# Designing a minibinder against a cupin domain

The target was a cupin type-2 domain-containing protein from Pseudomonadota.

Target sequence: MRSINISEKLALFSSHWDPHVVSDYNDNDVMVVKFKGEYPFHKHETTDDFFYVLEGEMIMDIEGKPSQVVKAGELFVVPKGVVHRPRAETEVKVLLIEPKGEPNSGDSDREPAPKPRI

Starting binder sequence: SRRKRMLKVLRELLEAMKKYVKEKLKDKFNEEELEDVVNYIQAVYNGVVYEYYADEEEEEKLLKFAEKMWEVVKEGDENIIEKLDEVFKEFV

Predicted structure:
Amino acid sequence: MRSINISEKLALFSSHWDPHVVSDYNDNDVMVVKFKGEYPFHKHETTDDFFYVLEGEMIMDIEGKPSQVVKAGELFVVPKGVVHRPRAETEVKVLLIEPKGEPNSGDSDREPAPKPRI
Amino acid sequence: SRRKRMLKVLRELLEAMKKYVKEKLKDKFNEEELEDVVNYIQAVYNGVVYEYYADEEEEEKLLKFAEKMWEVVKEGDENIIEKLDEVFKEFV
Repeated sequence: MRSINISEKLALFSSHWDPHVVSDYNDNDVMVVKFKGEYPFHKHETTDDFFYVLEGEMIMDIEGKPSQVVKAGELFVVPKGVVHRPRAETEVKVLLIEPKGEPNSGDSDREPAPKPRI
Repeated sequence: SRRKRMLKVLRELLEAMKKYVKEKLKDKFNEEELEDVVNYIQAVYNGVVYEYYADEEEEEKLLKFAEKMWEVVKEGDENIIEKLDEVFKEFV
């Protein structure tokens, strides 16, 4: 086991809205993502959304509520069922934690959602 | 597995759409606009494939999604962002 340098991992890709898995944590993926612009409004019925801002600023648009500015060093959790949209005016770097998407995996050949792993 | 192979194909189609925008639509959009379109294609793809249908065996629906995304991208209309959002709303 060794520590994971997040800055080194972020340097490996330049694409936006393209989360990269950097570690497992129990039955979750720990990921990093870069983005600029807007994501579509969406919700998750069964899972919360976790965002930790590593660098830059994220704006979280929340249906029926004021938008929230989430600065570097801050986190924001969107509860399940809440319609929301992350966006950024300039590039932001964010750490994500989310459950793996393979509820029936008993086979070593089946992977969680096919996000890049670095 | 069948799901793993389908998701790999969908990822390849995503990359092809992004490449198409950068190479074939540069006469219609400036560099900033091209970046915005590429970013939105990726965002819509992630929202549908990796978030909304992450745990579902909806192969036919995901292939239809990819088909509609390609139609919008190949058309290359000036309202491409709005049209990509319309595709997202159809499937989410």

All structures and binding outcomes described here were predicted by computer, not measured.

## Salt bridges and the second helix

The first mutant combined R11Q in binder helix 1 with E35K in helix 2. R11 had formed a salt bridge with target D18, and E35 another with target K36. Predicted affinity was lower than for the starting design. The mutant could not be placed reliably on the target, perhaps because glutamine removed one charge pair while lysine made the other repulsive.

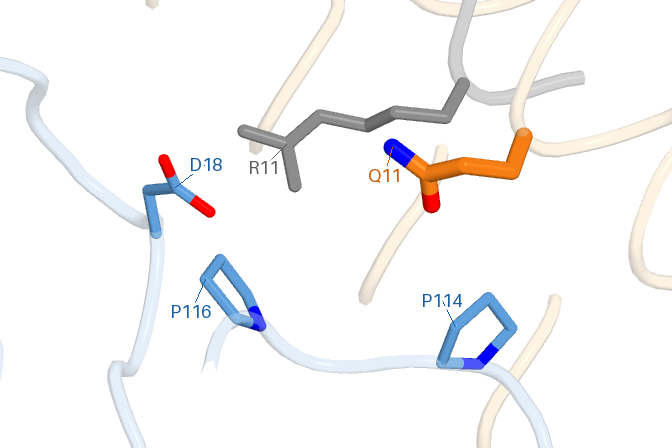
R11Q near target D18, P114 and P116, with the old side chain gray, the new one orange and target residues blue. Here and below, any dashes link polar atoms that lie close in one sampled model; only those that persist from model to model count as bonds in the text.

The next swaps were R11K, Y50R and E57A. Binder R11 had paired with target D18, Y50 had rested on target P114 and K115 and hydrogen-bonded to the P114 backbone, and E57 in helix 3 had paired with target R110. Predicted affinity was about the same, so the starting design stayed. K11 and A57 made no lasting contact, but in a shifted pose R50 hydrogen-bonded to target H44 and formed salt bridges with target D49 and E98. Gains and losses may have cancelled.

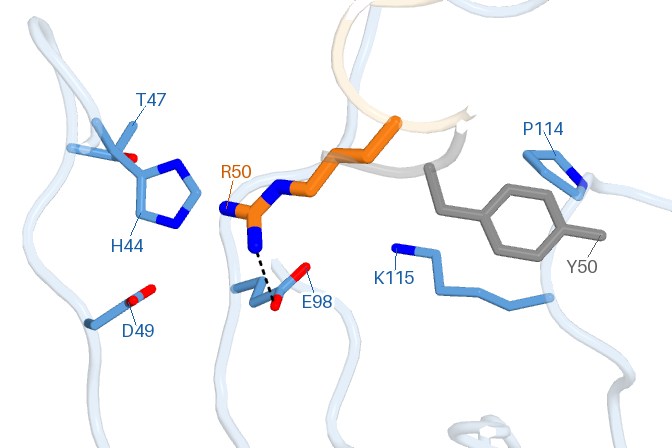
Y50R with target H44, D49, E98, P114 and K115.

N39F replaced a helix 2 asparagine that lay against target H16 and hydrogen-bonded to it. The swap was predicted to weaken binding. No dependable pose emerged. Phenylalanine is bulkier and cannot make that hydrogen bond, which suggests that the site suits a compact, polar residue.

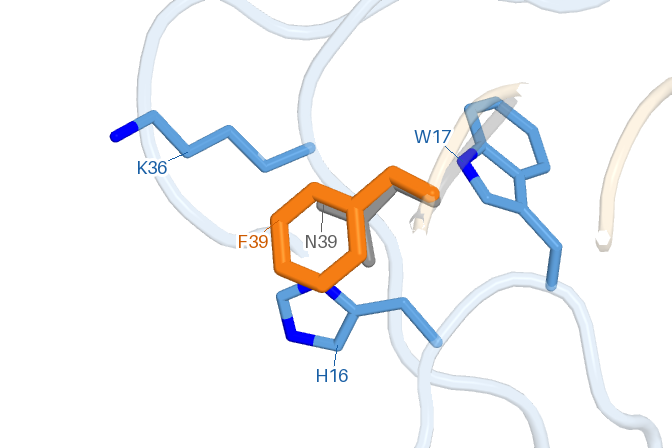
N39F beside target H16, W17 and K36.

A43D came with D55E. Binder A43 had nestled against target W17 and Y39, while D55, in a loop, only grazed target G101 and E102. Predicted affinity was far lower. The binding arrangement became uncertain. Burying a charge against aromatic rings is costly, making A43D the likelier cause, although the swaps were not separated.

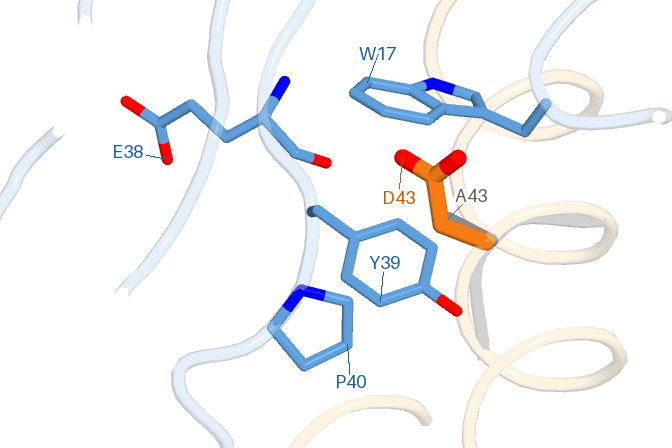
A43D, laid onto the earlier design's pose, with target W17, E38, Y39 and P40.

Another mutant carried R11G, A43R and N46L, altering the binder's salt bridge to target D18, its alanine against target W17 and Y39, and an asparagine that also touched Y39. It was inferior by the score. Again the pose was unresolved. Arginine may have crowded the alanine's site, while glycine gave up the salt bridge and could have loosened helix 1.

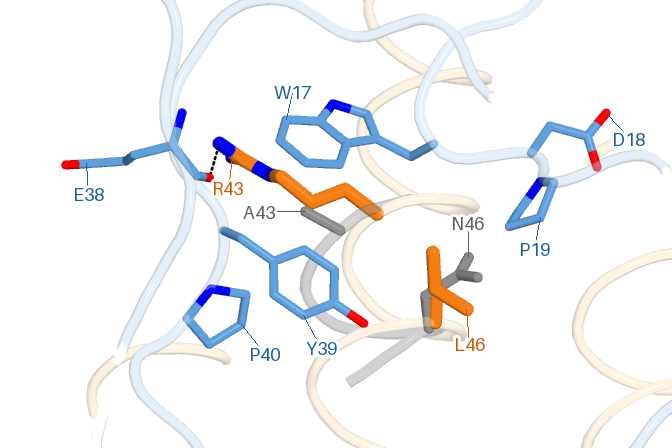
N46L and A43R among target W17, D18, P19, E38, Y39 and P40.

## Around target P40 and the H16–D18 loop

D55N and D85Y changed two peripheral binder aspartates: D55 brushed target G101 and E102, and D85 in helix 4 brushed target P40. Predicted binding was essentially unchanged, and neither swap was kept. N55 found no steady partner, while Y85 settled against P40. The pose shifted, bringing binder Y53 to target P112 and A113, but the added contacts yielded no clear net benefit.

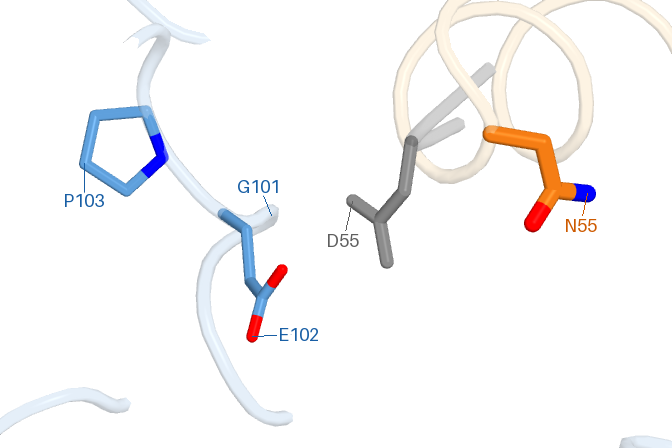
D55N near target G101, E102 and P103.

Y40L and Q42L both lay in helix 2, where Y40 had leaned on target P40 and Q42 on target W17 and D18. Together they were predicted to impair binding severely. No convincing complex was obtained. Leucine offers neither a flat ring for the proline nor a polar group for the loop around W17, and either loss could have mattered.

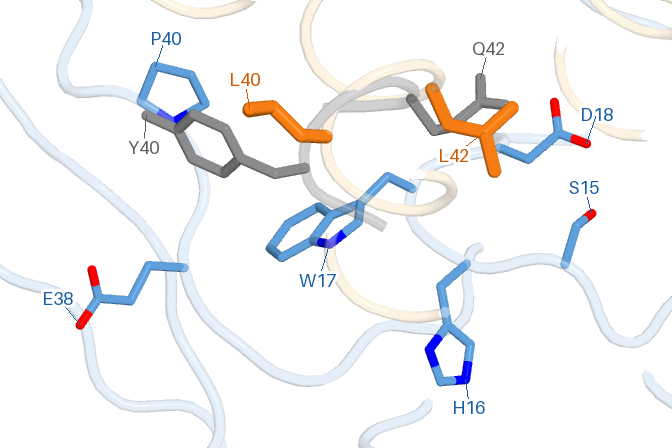
Q42L and Y40L with target H16, W17, D18, E38 and P40.

The following mutant paired Q42N with Y53W. Binder Q42 had touched target W17 and D18, whereas Y53, farther along helix 2, had no persistent contact. Predicted affinity was higher, and this became the best design so far. In a shifted pose, N42 hydrogen-bonded to the backbone of target H16 and still touched W17. W53 spread across target G101, P103, A113 and P114. The shorter amide probably fitted the backbone well, and the larger ring reached a surface that tyrosine had missed.

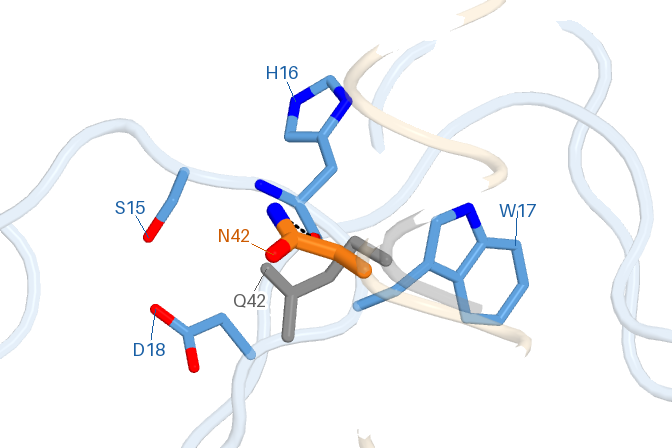
Q42N beside target S15, H16, W17 and D18.

## The proline-rich stretch and the aromatic patch

R11K and W53Y were then made on that design. Binder R11 had paired with target D18 and touched target P116, and W53 had covered the target surface around P103 and P114. The mutant was far inferior by the score. The pose moved, and neither new residue held a contact. Since R11K had been tolerated in an earlier combination, the smaller ring at 53 was the stronger suspect, though both swaps may have contributed.

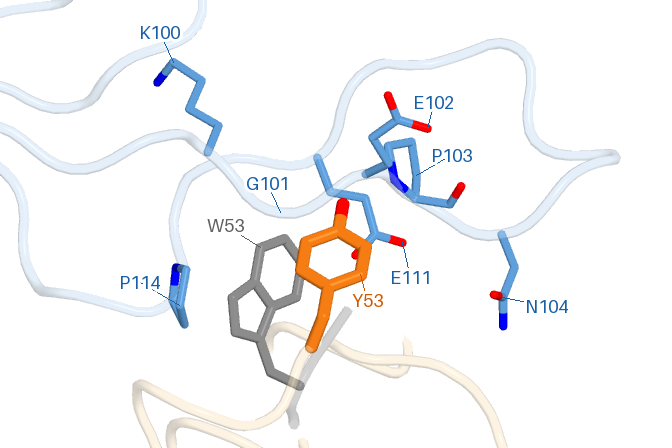
W53Y with target G101, E102, P103, N104 and P114.

A43W was combined with W53Q. Binder A43 had sat against target W17 and Y39, with a backbone hydrogen bond to Y39, while W53 lay on target G101, P103, A113 and P114. These swaps were predicted to diminish binding greatly. W43 touched target W17, Y39 and P40 and hydrogen-bonded to the E38 backbone, but the pose shifted, binder Y40 left P40, and Q53 engaged nothing consistently. The bulk at 43 may have displaced helix 2 just as the contact at 53 was lost.

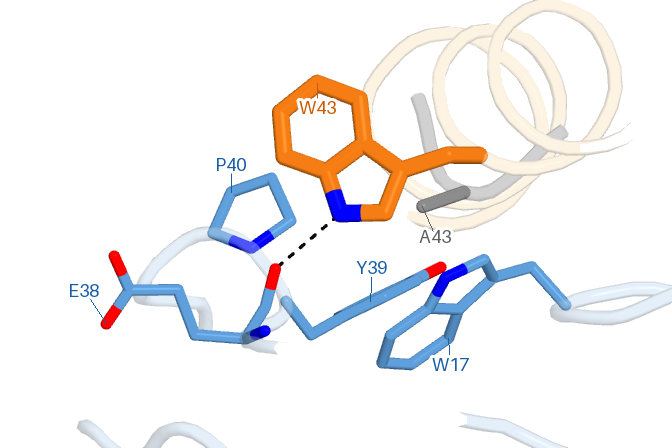
A43W among target W17, E38, Y39 and P40.

## Helix 4 and its neighbors

I81K, D85Y and F88Y all fell in binder helix 4. I81 had no regular partner, D85 skimmed target P40, and F88 rested on target P40 and H42. The combination was predicted to strengthen binding and was carried forward as the best design so far. K81 formed a salt bridge with target E38, Y85 lay against P40, and Y88 retained the phenylalanine's contacts. Binder V44 also reached P40, and binder N39 gained a hydrogen bond to the target K36 backbone. Rings around the proline with a charge pair alongside plausibly explained the gain. D85Y had brought no benefit when paired with D55N, however, and no single swap could be credited.

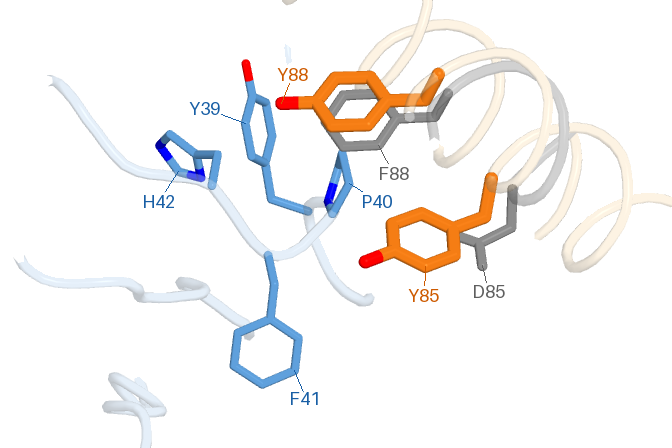
F88Y and D85Y against target Y39, P40, F41 and H42.

The next mutant carried R3A and Y88L. R3 in binder helix 1 had only glanced off target R110 and E111, while Y88 contacted target P40 and H42. Predicted affinity was much lower. A3 made no stable contact, L88 kept P40 but lost H42, and binder N39 lost its bond to the target K36 backbone. Leucine probably lacked the reach and flat face needed at the histidine.

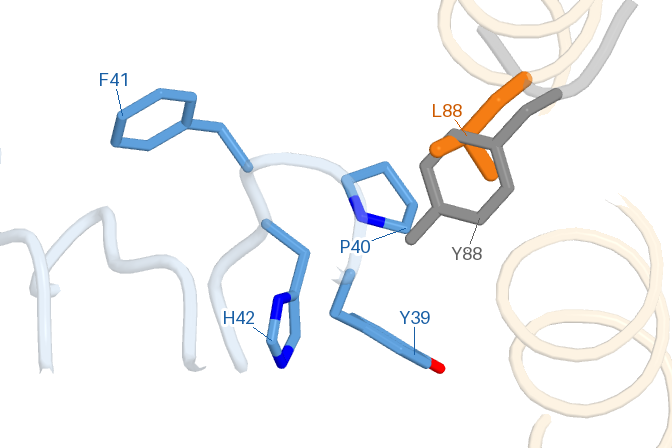
Y88L beside target Y39, P40, F41 and H42.

N42L, made alone, replaced the binder asparagine that hydrogen-bonded to the backbone of target H16. It was predicted to impair binding. L42 touched target W17 but could not supply the hydrogen bond. This single swap suggested that a polar link was worth more here than hydrophobic contact.

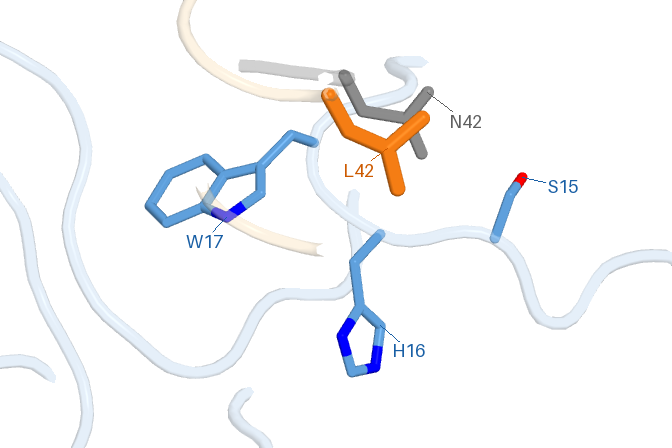
N42L near target S15, H16 and W17.

A54Q accompanied Y88M. Binder A54, in the loop after helix 2, had lightly touched target G101, E102 and N104, and Y88 had lain on target P40 and H42. The pair was predicted to weaken binding sharply. Q54 merely grazed E102. M88, like leucine, held P40 but not H42, and the bond from binder N39 to the target K36 backbone vanished again. The repeated pattern pointed to a need for an aromatic ring at 88.

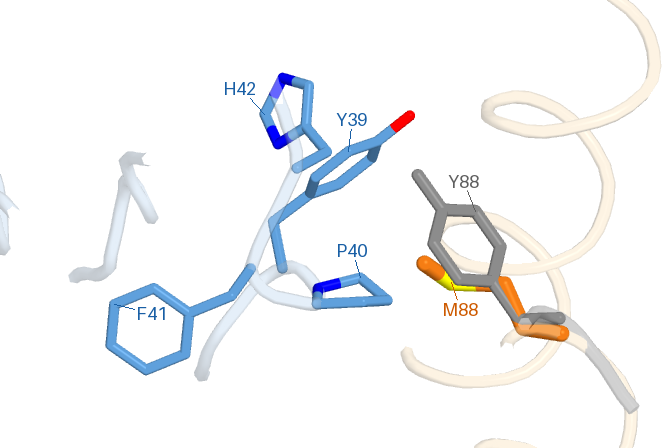
Y88M with target Y39, P40, F41 and H42.

## The edges of the interface

V92Q changed the binder's C-terminal residue, which had no steady contact with the target. The swap was predicted to boost binding, making this mutant the best design so far. Q92 did not engage the target either, although binder R11 gained a hydrogen bond to the backbone of target P114. The contacts did not explain how the swap helped.

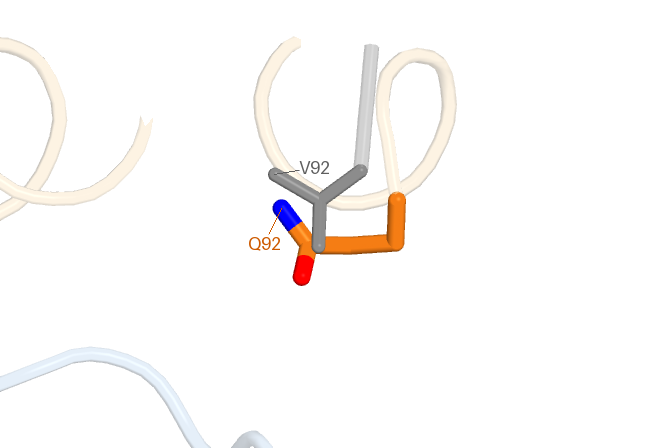
V92Q, with no target residue close enough to be drawn.

V49L was tested with Y88L. Binder V49 in helix 2 had just reached target P114, and Y88 still touched target P40 and H42. This mutant was inferior by the score. L49 made no lasting contact, binder A54 came away from target G101, and L88 again lost H42. That fitted a preference for a ring at 88, though position 88 was never changed alone.

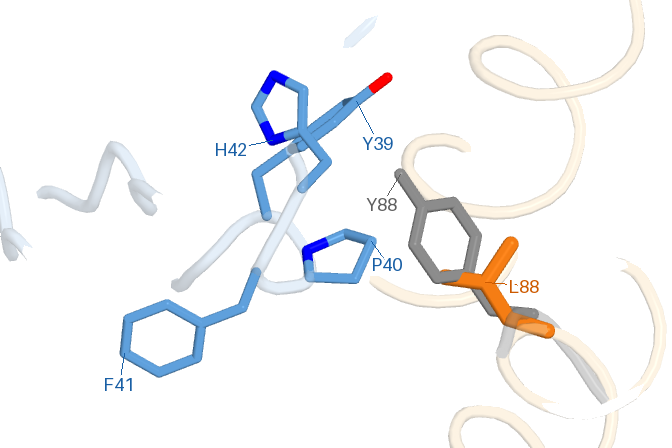
Y88L near target P40 and H42.

R11K returned alongside D55N. Binder R11 now hydrogen-bonded to the backbone of target A113 and P114, while D55 had no consistent partner. Predicted affinity was lower. Neither new residue held the target, and hydrogen bonds from binder N39 and W53 to the target backbone at K36 and P112, respectively, disappeared. Lysine preserves the charge, but probably could not reproduce the bonding of arginine's broad guanidinium group in this pose.

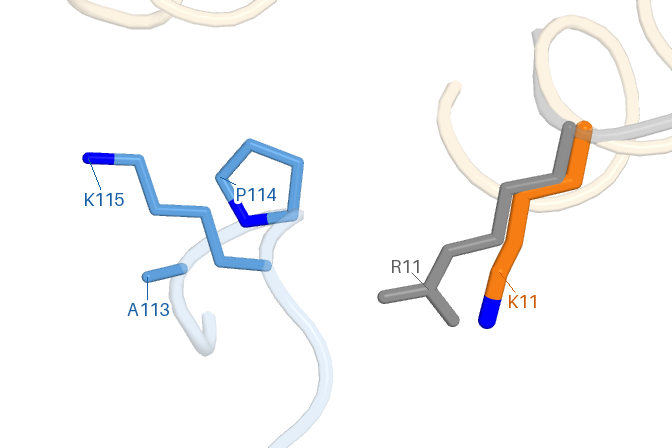
R11K beside target A113, P114 and K115.

## What the target wants from a binder

The best design overall carried Q42N, Y53W, I81K, D85Y, F88Y and V92Q. Its predicted affinity was far higher than that of the starting design, and its interface was modelled with confidence.

Final binder sequence: SRRKRMLKVLRELLEAMKKYVKEKLKDKFNEEELEDVVNYINAVYNGVVYEYWADEEEEEKLLKFAEKMWEVVKEGDENIKEKLYEVYKEFQ

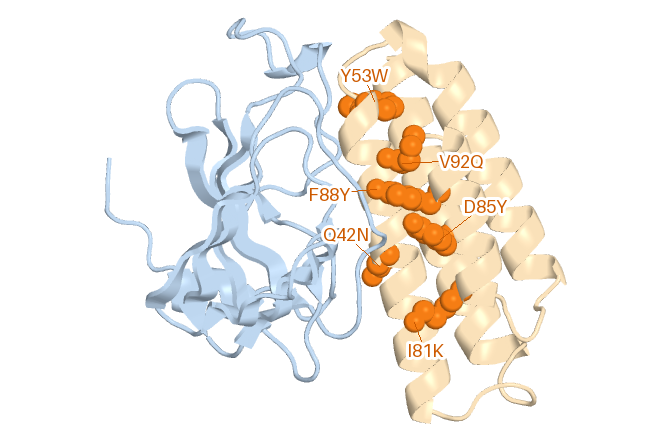
The final complex, with the target pale blue, the binder pale orange and side chains that differ from the start as orange spheres.

Along helix 2, the predictions favored compact polar residues facing the target's H16 and W17 loop: asparagines at binder 39, 42 and 46, each making hydrogen bonds. They favored keeping a small alanine at 43, against target W17 and Y39.

Target prolines were best met with rings. Binder Y40, Y85 and Y88 gathered around target P40, with Y88 extending to H42. Binder Y50 and W53 covered target P114, assisted by L7 and by the backbone hydrogen bonds of R11. Nearby, binder E35 and K81 complemented the charges of target K36 and E38.

The predictions argued against phenylalanine at binder 39 and leucine at 42, each tested alone. With less certainty, because the swaps came in combination, they also disfavored charge or bulk at 43, smaller residues at 53, nonaromatic residues at 40 or 88, charge reversal at 35, and replacing the arginine at 11.